# Reading a nanobody interface on LsrG

The starting design is a 120-residue nanobody that sits against a helical stretch and a neighboring strand of its target, the autoinducer 2-degrading protein LsrG.

Target sequence: MYVVTVTFDVKGAFYDAFLRLVKKNASLSKEETGCRQFDVCTDNANNQVFLYEKYDSRQAFEHHLVTAHFFSFEQACIGKLDNKKVQCFEEIWPLQEE

Starting nanobody: QVQLVESGGGVVQPGRSLRLSCAASGFTFSSSINGWYRQAPGKQRELVASITSRDGRKNYADSVKGRFTISRDNSKNTMYLQMNSLKPEDTAVYYCATVLLEGNIISRYWGQGTQVTVSS

Predicted starting complex, target first:
Amino acid sequence: MYVVTVTFDVKGAFYDAFLRLVKKNASLSKEETGCRQFDVCTDNANNQVFLYEKYDSRQAFEHHLVTAHFFSFEQACIGKLDNKKVQCFEEIWPLQEE
Amino acid sequence: QVQLVESGGGVVQPGRSLRLSCAASGFTFSSSINGWYRQAPGKQRELVASITSRDGRKNYADSVKGRFTISRDNSKNTMYLQMNSLKPEDTAVYYCATVLLEGNIISRYWGQGTQVTVSS
């Protein structure tokens, strides 16, 4: 099991477009064989989006990084974010079935 | 320093084959997530094929499935794209790329590209 969290601070002018793009990416990511969970949490007052992503393995996350939908999302965000913070976790409690 | 150098592009007739090569330095393909992308004039760059780091899992765009094969030779630190049954719509600049996961940092690096032209 491999967990990835992402925090986006999004430029205000782009925020509504970002919400549409990140939800589309989340929907397509959940169709990936190795993606078990992909939650989009929003703090609209602060133009902030938090992602909680769960994959079967690090290799499943690596596959996500080279999908067409992730590439499209990444390209659309160039120059549009104030900050992006990614964290990856391999130690998860409670333990989950592989 | 991370460098990617593509080669093997050229002008070919429809139905023929080309093999692209991507030589890497400053990292190893076996420890990174790699892909081939292409960009036709006036179009957005699109993913063509990818190969993951450890398990070598491959993925292809629908437009090239059955015709293109991605591979790597870890002993030469080189990635390949075998392009069979080429069509005029395959005409584009082809780029190799890598994604490096270094702790919590995810970085994508590009080569300079190699031109493939399919025309009679």

All structures and outcomes here are computed predictions, not laboratory measurements. Numbering is sequential along each chain, not by an antibody scheme.

The binder's framework residues Y37, R45 and W110 gather around target F71. In CDR3, L101 and I106 cover target F61 and L65, N104 reaches the strand, and R108 pairs with target E74. CDR1 and CDR2 meet target E62, H63 and V66. Each variant is made from the best design so far, and only improvements carry forward.

## S50E

Problem: Hypothetically, would S50E make binding worse or better?

Solution: Worse, by prediction. Binder S50 in CDR2 rests against target V66, and the glutamate variant cannot be placed reliably. A longer, charged side chain probably suits this nonpolar neighbor poorly.

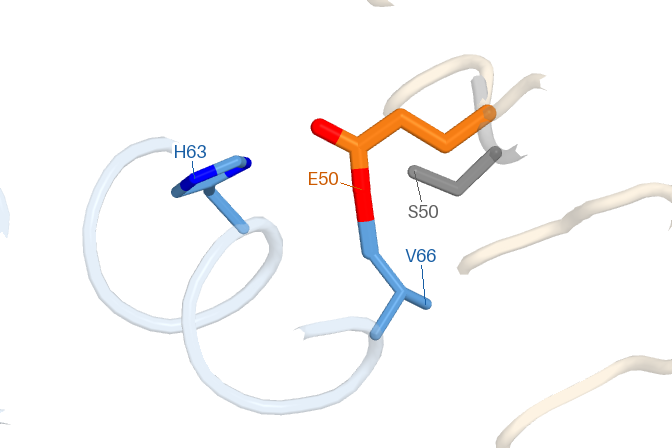
S50E beside target H63 and V66, with the old side chain gray, the new one orange and target residues blue. These views use one predicted model apiece and draw its polar contacts as dashes; some don't hold up in repeat predictions, and the text doesn't count them.

## I33K and D55T

Problem: What is the predicted verdict on I33K with D55T?

Solution: Unfavorable, with weaker binding expected. Binder I33 in CDR1 lies against target E62 and V66, while D55 in CDR2 grazes target Q59. No dependable arrangement emerges, and neither substitution can be blamed alone.

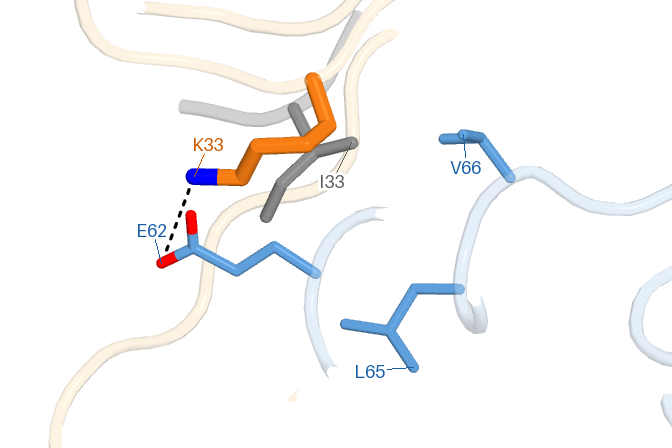
I33K with target E62, L65 and V66.

## S53I

Problem: How should S53I compare with the best design so far?

Solution: Predicted binding is comparable. In CDR2, S53 hydrogen-bonds to target E62, whereas isoleucine only brushes it. That bonding appears dispensable.

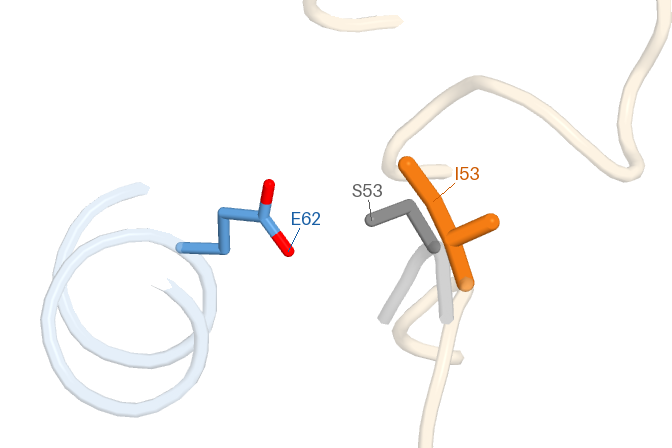
S53I beside target E62.

## I33H and N104S

Problem: Would I33H with N104S disrupt binding?

Solution: No, modelled binding looks undisturbed. Histidine keeps isoleucine's neighbors, adds target H63 and hydrogen-bonds to target E62, while binder S53 loses a bond to that glutamate. Serine at 104 keeps the backbone bond to target C88 but leaves V86. The gains and losses may cancel.

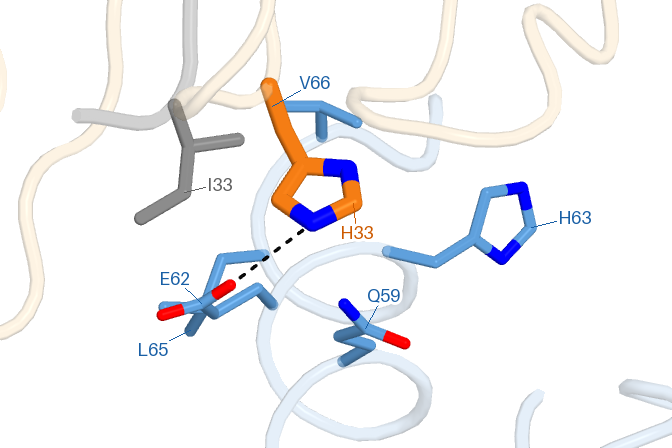
I33H among target Q59, E62, H63, L65 and V66.

## T52R and S53R

Problem: Briefly, what do T52R and S53R do to binding?

Solution: They are predicted to impair it. Binder T52 skims target E62 and H63, and binder S53 bonds to that glutamate. With arginines, the placement becomes uncertain. Their bulk may outweigh any charge attraction.

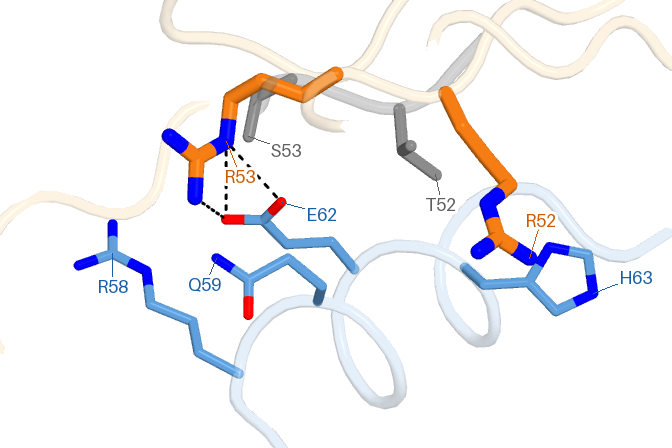
T52R and S53R with target R58, Q59, E62 and H63.

## I106T

Problem: Would I106T make this a worse binder or a better one?

Solution: Worse, the model predicts. Binder I106 nestles against target F61, L65 and V86, and threonine yields no trustworthy pose. A smaller, more polar residue probably covers this hydrophobic patch less well.

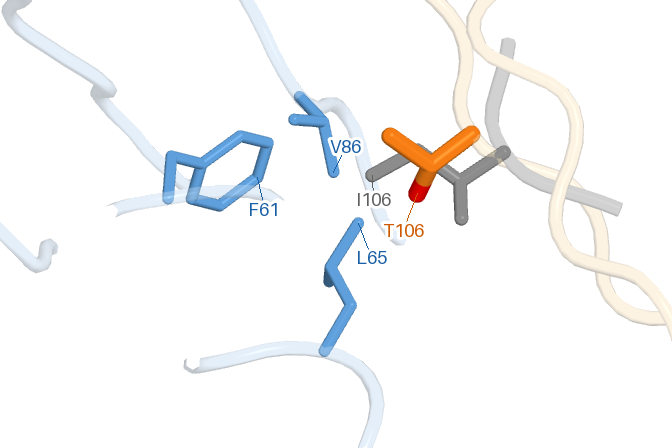
I106T with target F61, L65 and V86.

## R108T

Problem: What is the binding verdict on R108T?

Solution: Unfavorable, with weaker predicted binding. Binder R108 forms a salt bridge with target E74 and a hydrogen bond to the backbone of target L65. The variant's pose is unresolved, but threonine is uncharged and probably too short to replace either.

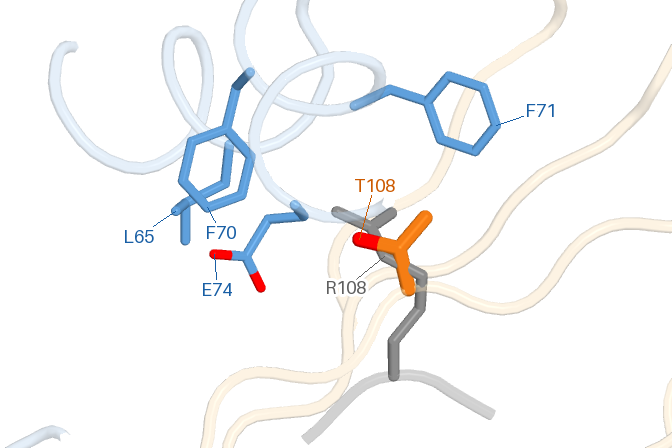
R108T with target L65, F70, F71 and E74.

## I33L and R108S

Problem: What outcome is expected from I33L with R108S?

Solution: Predicted binding is greatly impaired, and no convincing complex forms. Losing arginine's bonds to target E74 and L65 probably hurts again. Leucine may also fit target E62 and V66 differently from isoleucine, but the effects cannot be separated.

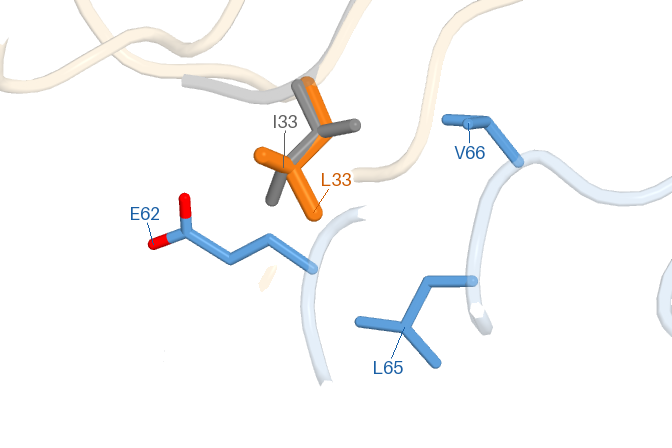
I33L with target E62, L65 and V66.

## R57S and N104S

Problem: Would R57S with N104S disrupt binding?

Solution: No, computed binding holds steady. Binder position 57 in CDR2 lets go of target H63. Position 104 loses its bond to target C88 and retains only a glancing touch on V86. Neither original contact seems essential here.

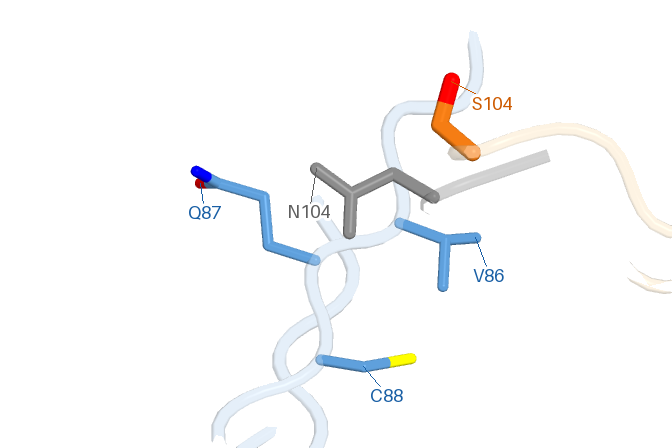
N104S beside target V86, Q87 and C88.

## T52R

Problem: In short, how does T52R alone affect binding?

Solution: It impairs predicted binding, even without S53R. Threonine lightly touches target E62 and H63, and arginine leaves the docking in doubt. There may be too little room for it.

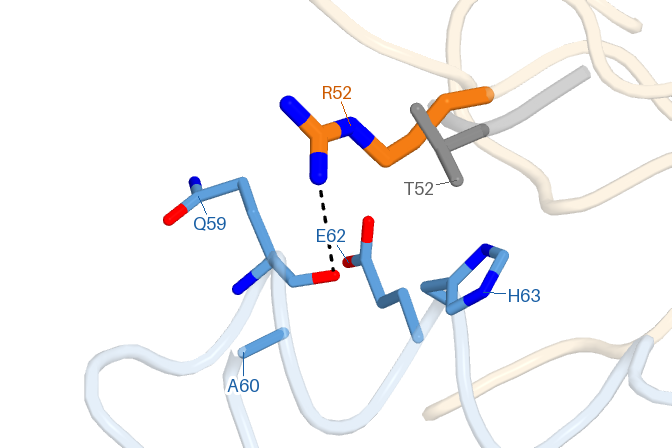
T52R with target Q59, A60, E62 and H63.

## T52D and N104F

Problem: Hypothetically, would T52D with N104F bind worse or better?

Solution: Worse in the prediction, which settles on no reliable pose. Aspartate could repel target E62, or phenylalanine could fit badly where asparagine bonds to target C88. Either or both may be responsible.

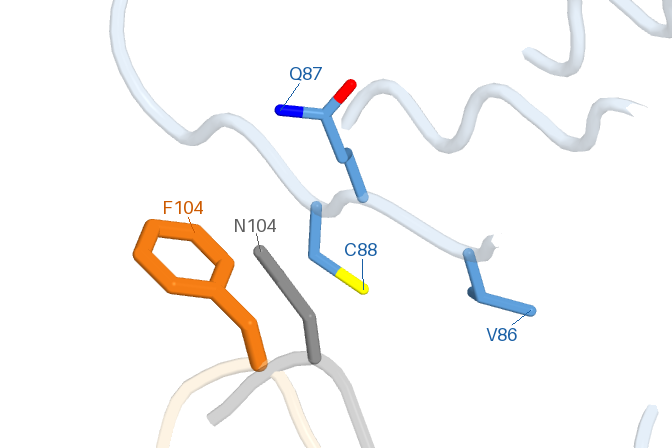
N104F beside target V86, Q87 and C88.

## N59T

Problem: What is the verdict on N59T?

Solution: Indifferent, with no real change in predicted binding. At this CDR2 position, asparagine and threonine alike only graze target H63.

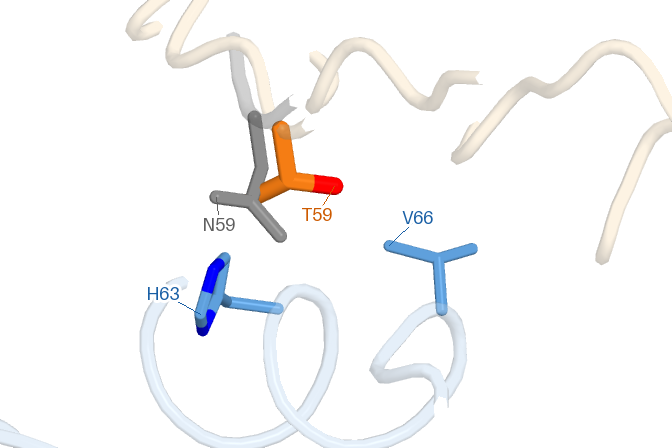
N59T with target H63 and V66.

## R57S

Problem: How should R57S alone compare with the best design so far?

Solution: Expected binding is comparable. Serine gives up arginine's contact with target H63, and binder I106 slips off target V86, apparently at little cost.

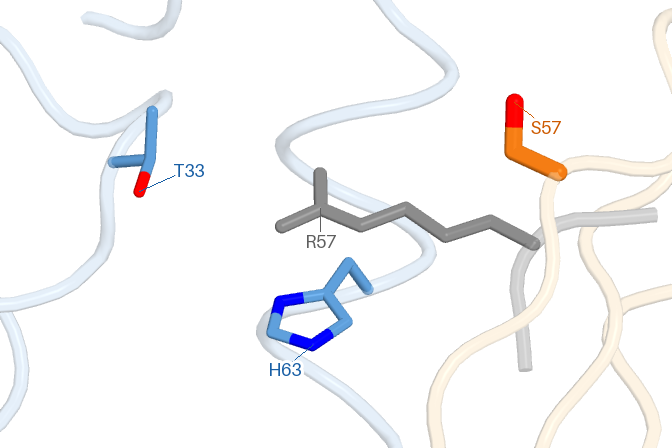
R57S with target T33 and H63.

## T28I and R54K

Problem: Would T28I with R54K disrupt binding?

Solution: No, the pair enhances predicted binding and gives the best design so far. Position 28 in CDR1 has no stable target contact before or after, and position 54 in CDR2 still just brushes target Q59. Elsewhere, binder V99 gains target L65 while binder I106 leaves target V86. These contacts do not clearly explain the gain.

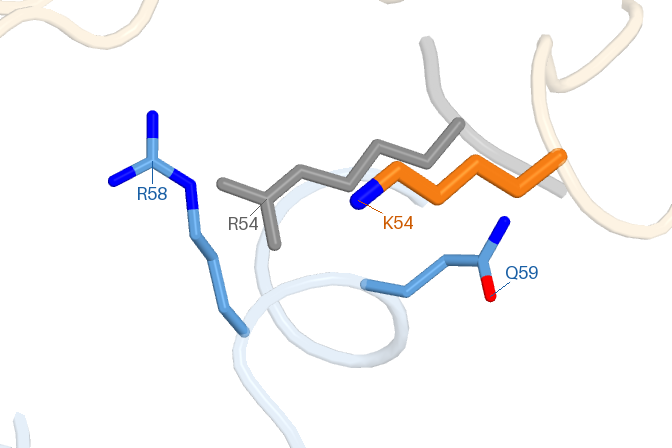
R54K beside target R58 and Q59.

## S31N and I33G

Problem: Briefly, what do S31N and I33G do to binding?

Solution: They improve it in the model, and both carry forward. In CDR1, N31 gains a light touch on target E62, while glycine sheds isoleucine's packing and only skims target V66. Binder L101 also reaches target Y2. The binder may settle differently, but neither substitution earns the credit alone.

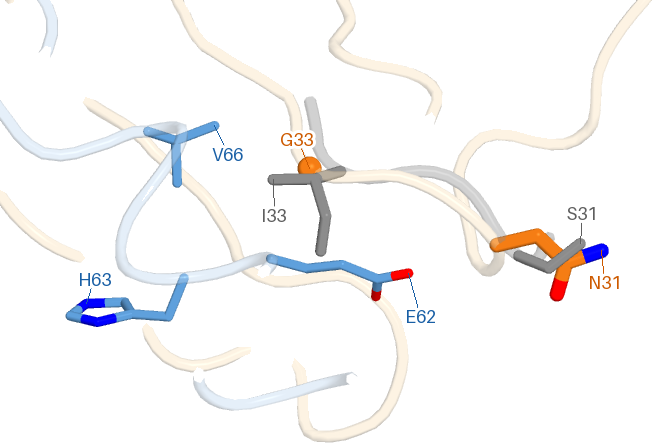
S31N and I33G with target E62, H63 and V66.

## L101R

Problem: Would L101R make binding worse or better?

Solution: Worse, by prediction. Leucine lies against target Y2, R58 and F61, and its backbone bonds to R58. Arginine instead hydrogen-bonds to target Y2 and touches C88, while binder N104 loses its bond to target C88. The new contacts apparently cannot replace leucine's fit.

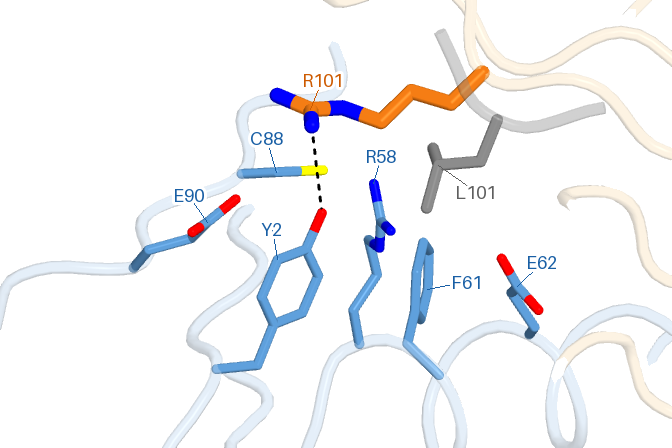
L101R among target Y2, R58, F61, E62, C88 and E90.

## I106Y

Problem: What is the binding verdict on I106Y?

Solution: Unfavorable, with weaker binding expected. Tyrosine keeps target L65, trades F61 for F70, and hydrogen-bonds to target E74 and K84. Binder L101 gains target E62 but loses Y2, and binder N104 loses its bond to target C88. The larger ring may displace CDR3, costing more than its new bonds return.

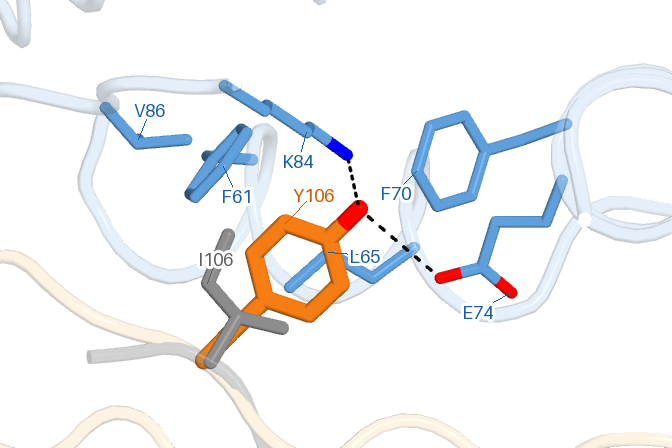
I106Y among target F61, L65, F70, E74, K84 and V86.

## G33Q

Problem: What outcome is expected from G33Q?

Solution: Predicted binding improves, and the substitution is kept. Where glycine hardly reaches target V66, glutamine rests against both E62 and V66. Binder V99 also gains target V66, although binder S53 loses a bond to target E62. Glutamine plausibly fills the space while suiting its partly polar surroundings.

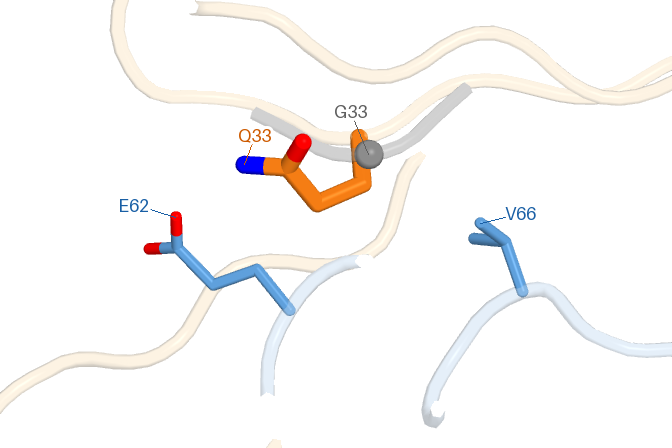
G33Q with target E62 and V66.

## N59V

Problem: Would N59V disrupt binding?

Solution: No, predicted binding looks undisturbed, and the design stays as it is. Binder N59 now leans on target H63 and hydrogen-bonds to it, whereas valine makes no lasting contact. That interaction seems to contribute little.

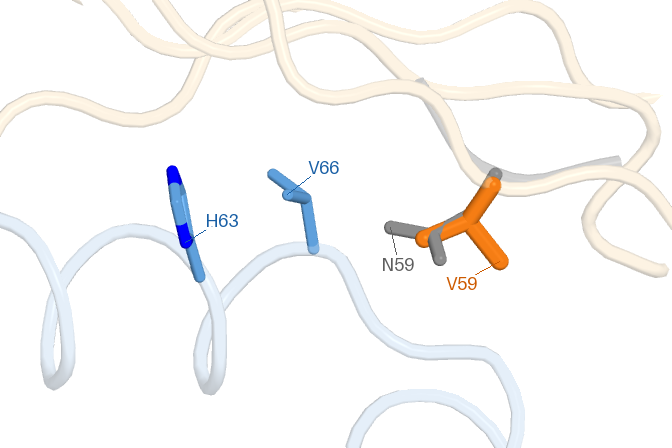
N59V with target H63 and V66.

## The design with T28I, S31N, I33Q and R54K

Best design overall: QVQLVESGGGVVQPGRSLRLSCAASGFIFSNSQNGWYRQAPGKQRELVASITSKDGRKNYADSVKGRFTISRDNSKNTMYLQMNSLKPEDTAVYYCATVLLEGNIISRYWGQGTQVTVSS

Its predicted binding is far better than the starting design's, and its interface is modelled with moderate confidence.

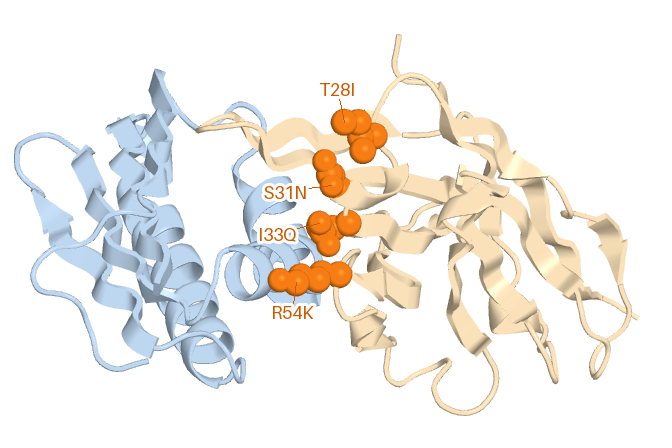
The whole final complex, with the target pale blue, the binder pale orange and side chains that differ from the start as orange spheres.

## What LsrG wants from a binder

The predictions favor medium-sized aliphatic side chains in CDR3: L101 against target Y2, R58 and F61, and I106 against target F61 and L65. They also favor the long, positive R108, which links target E74 and the L65 backbone. Binder Y37, R45 and W110 surround target F71, although no variant tests them.

Along target E62, H63 and V66, the predictions favor small, neutral residues at binder positions 50 and 52, and glutamine over glycine at 33. T28I, R54K and S31N belong to successful pairs, so their individual worth is unknown. Binder positions 53, 57 and 59 tolerate lost contacts, and 104 accepts serine.

The predictions argue against glutamate at binder position 50, arginine at 52 or 101, threonine or tyrosine at 106, and short, uncharged residues at 108. New hydrogen bonds appear to be a poor trade when they disturb the hydrophobic packing of CDR3.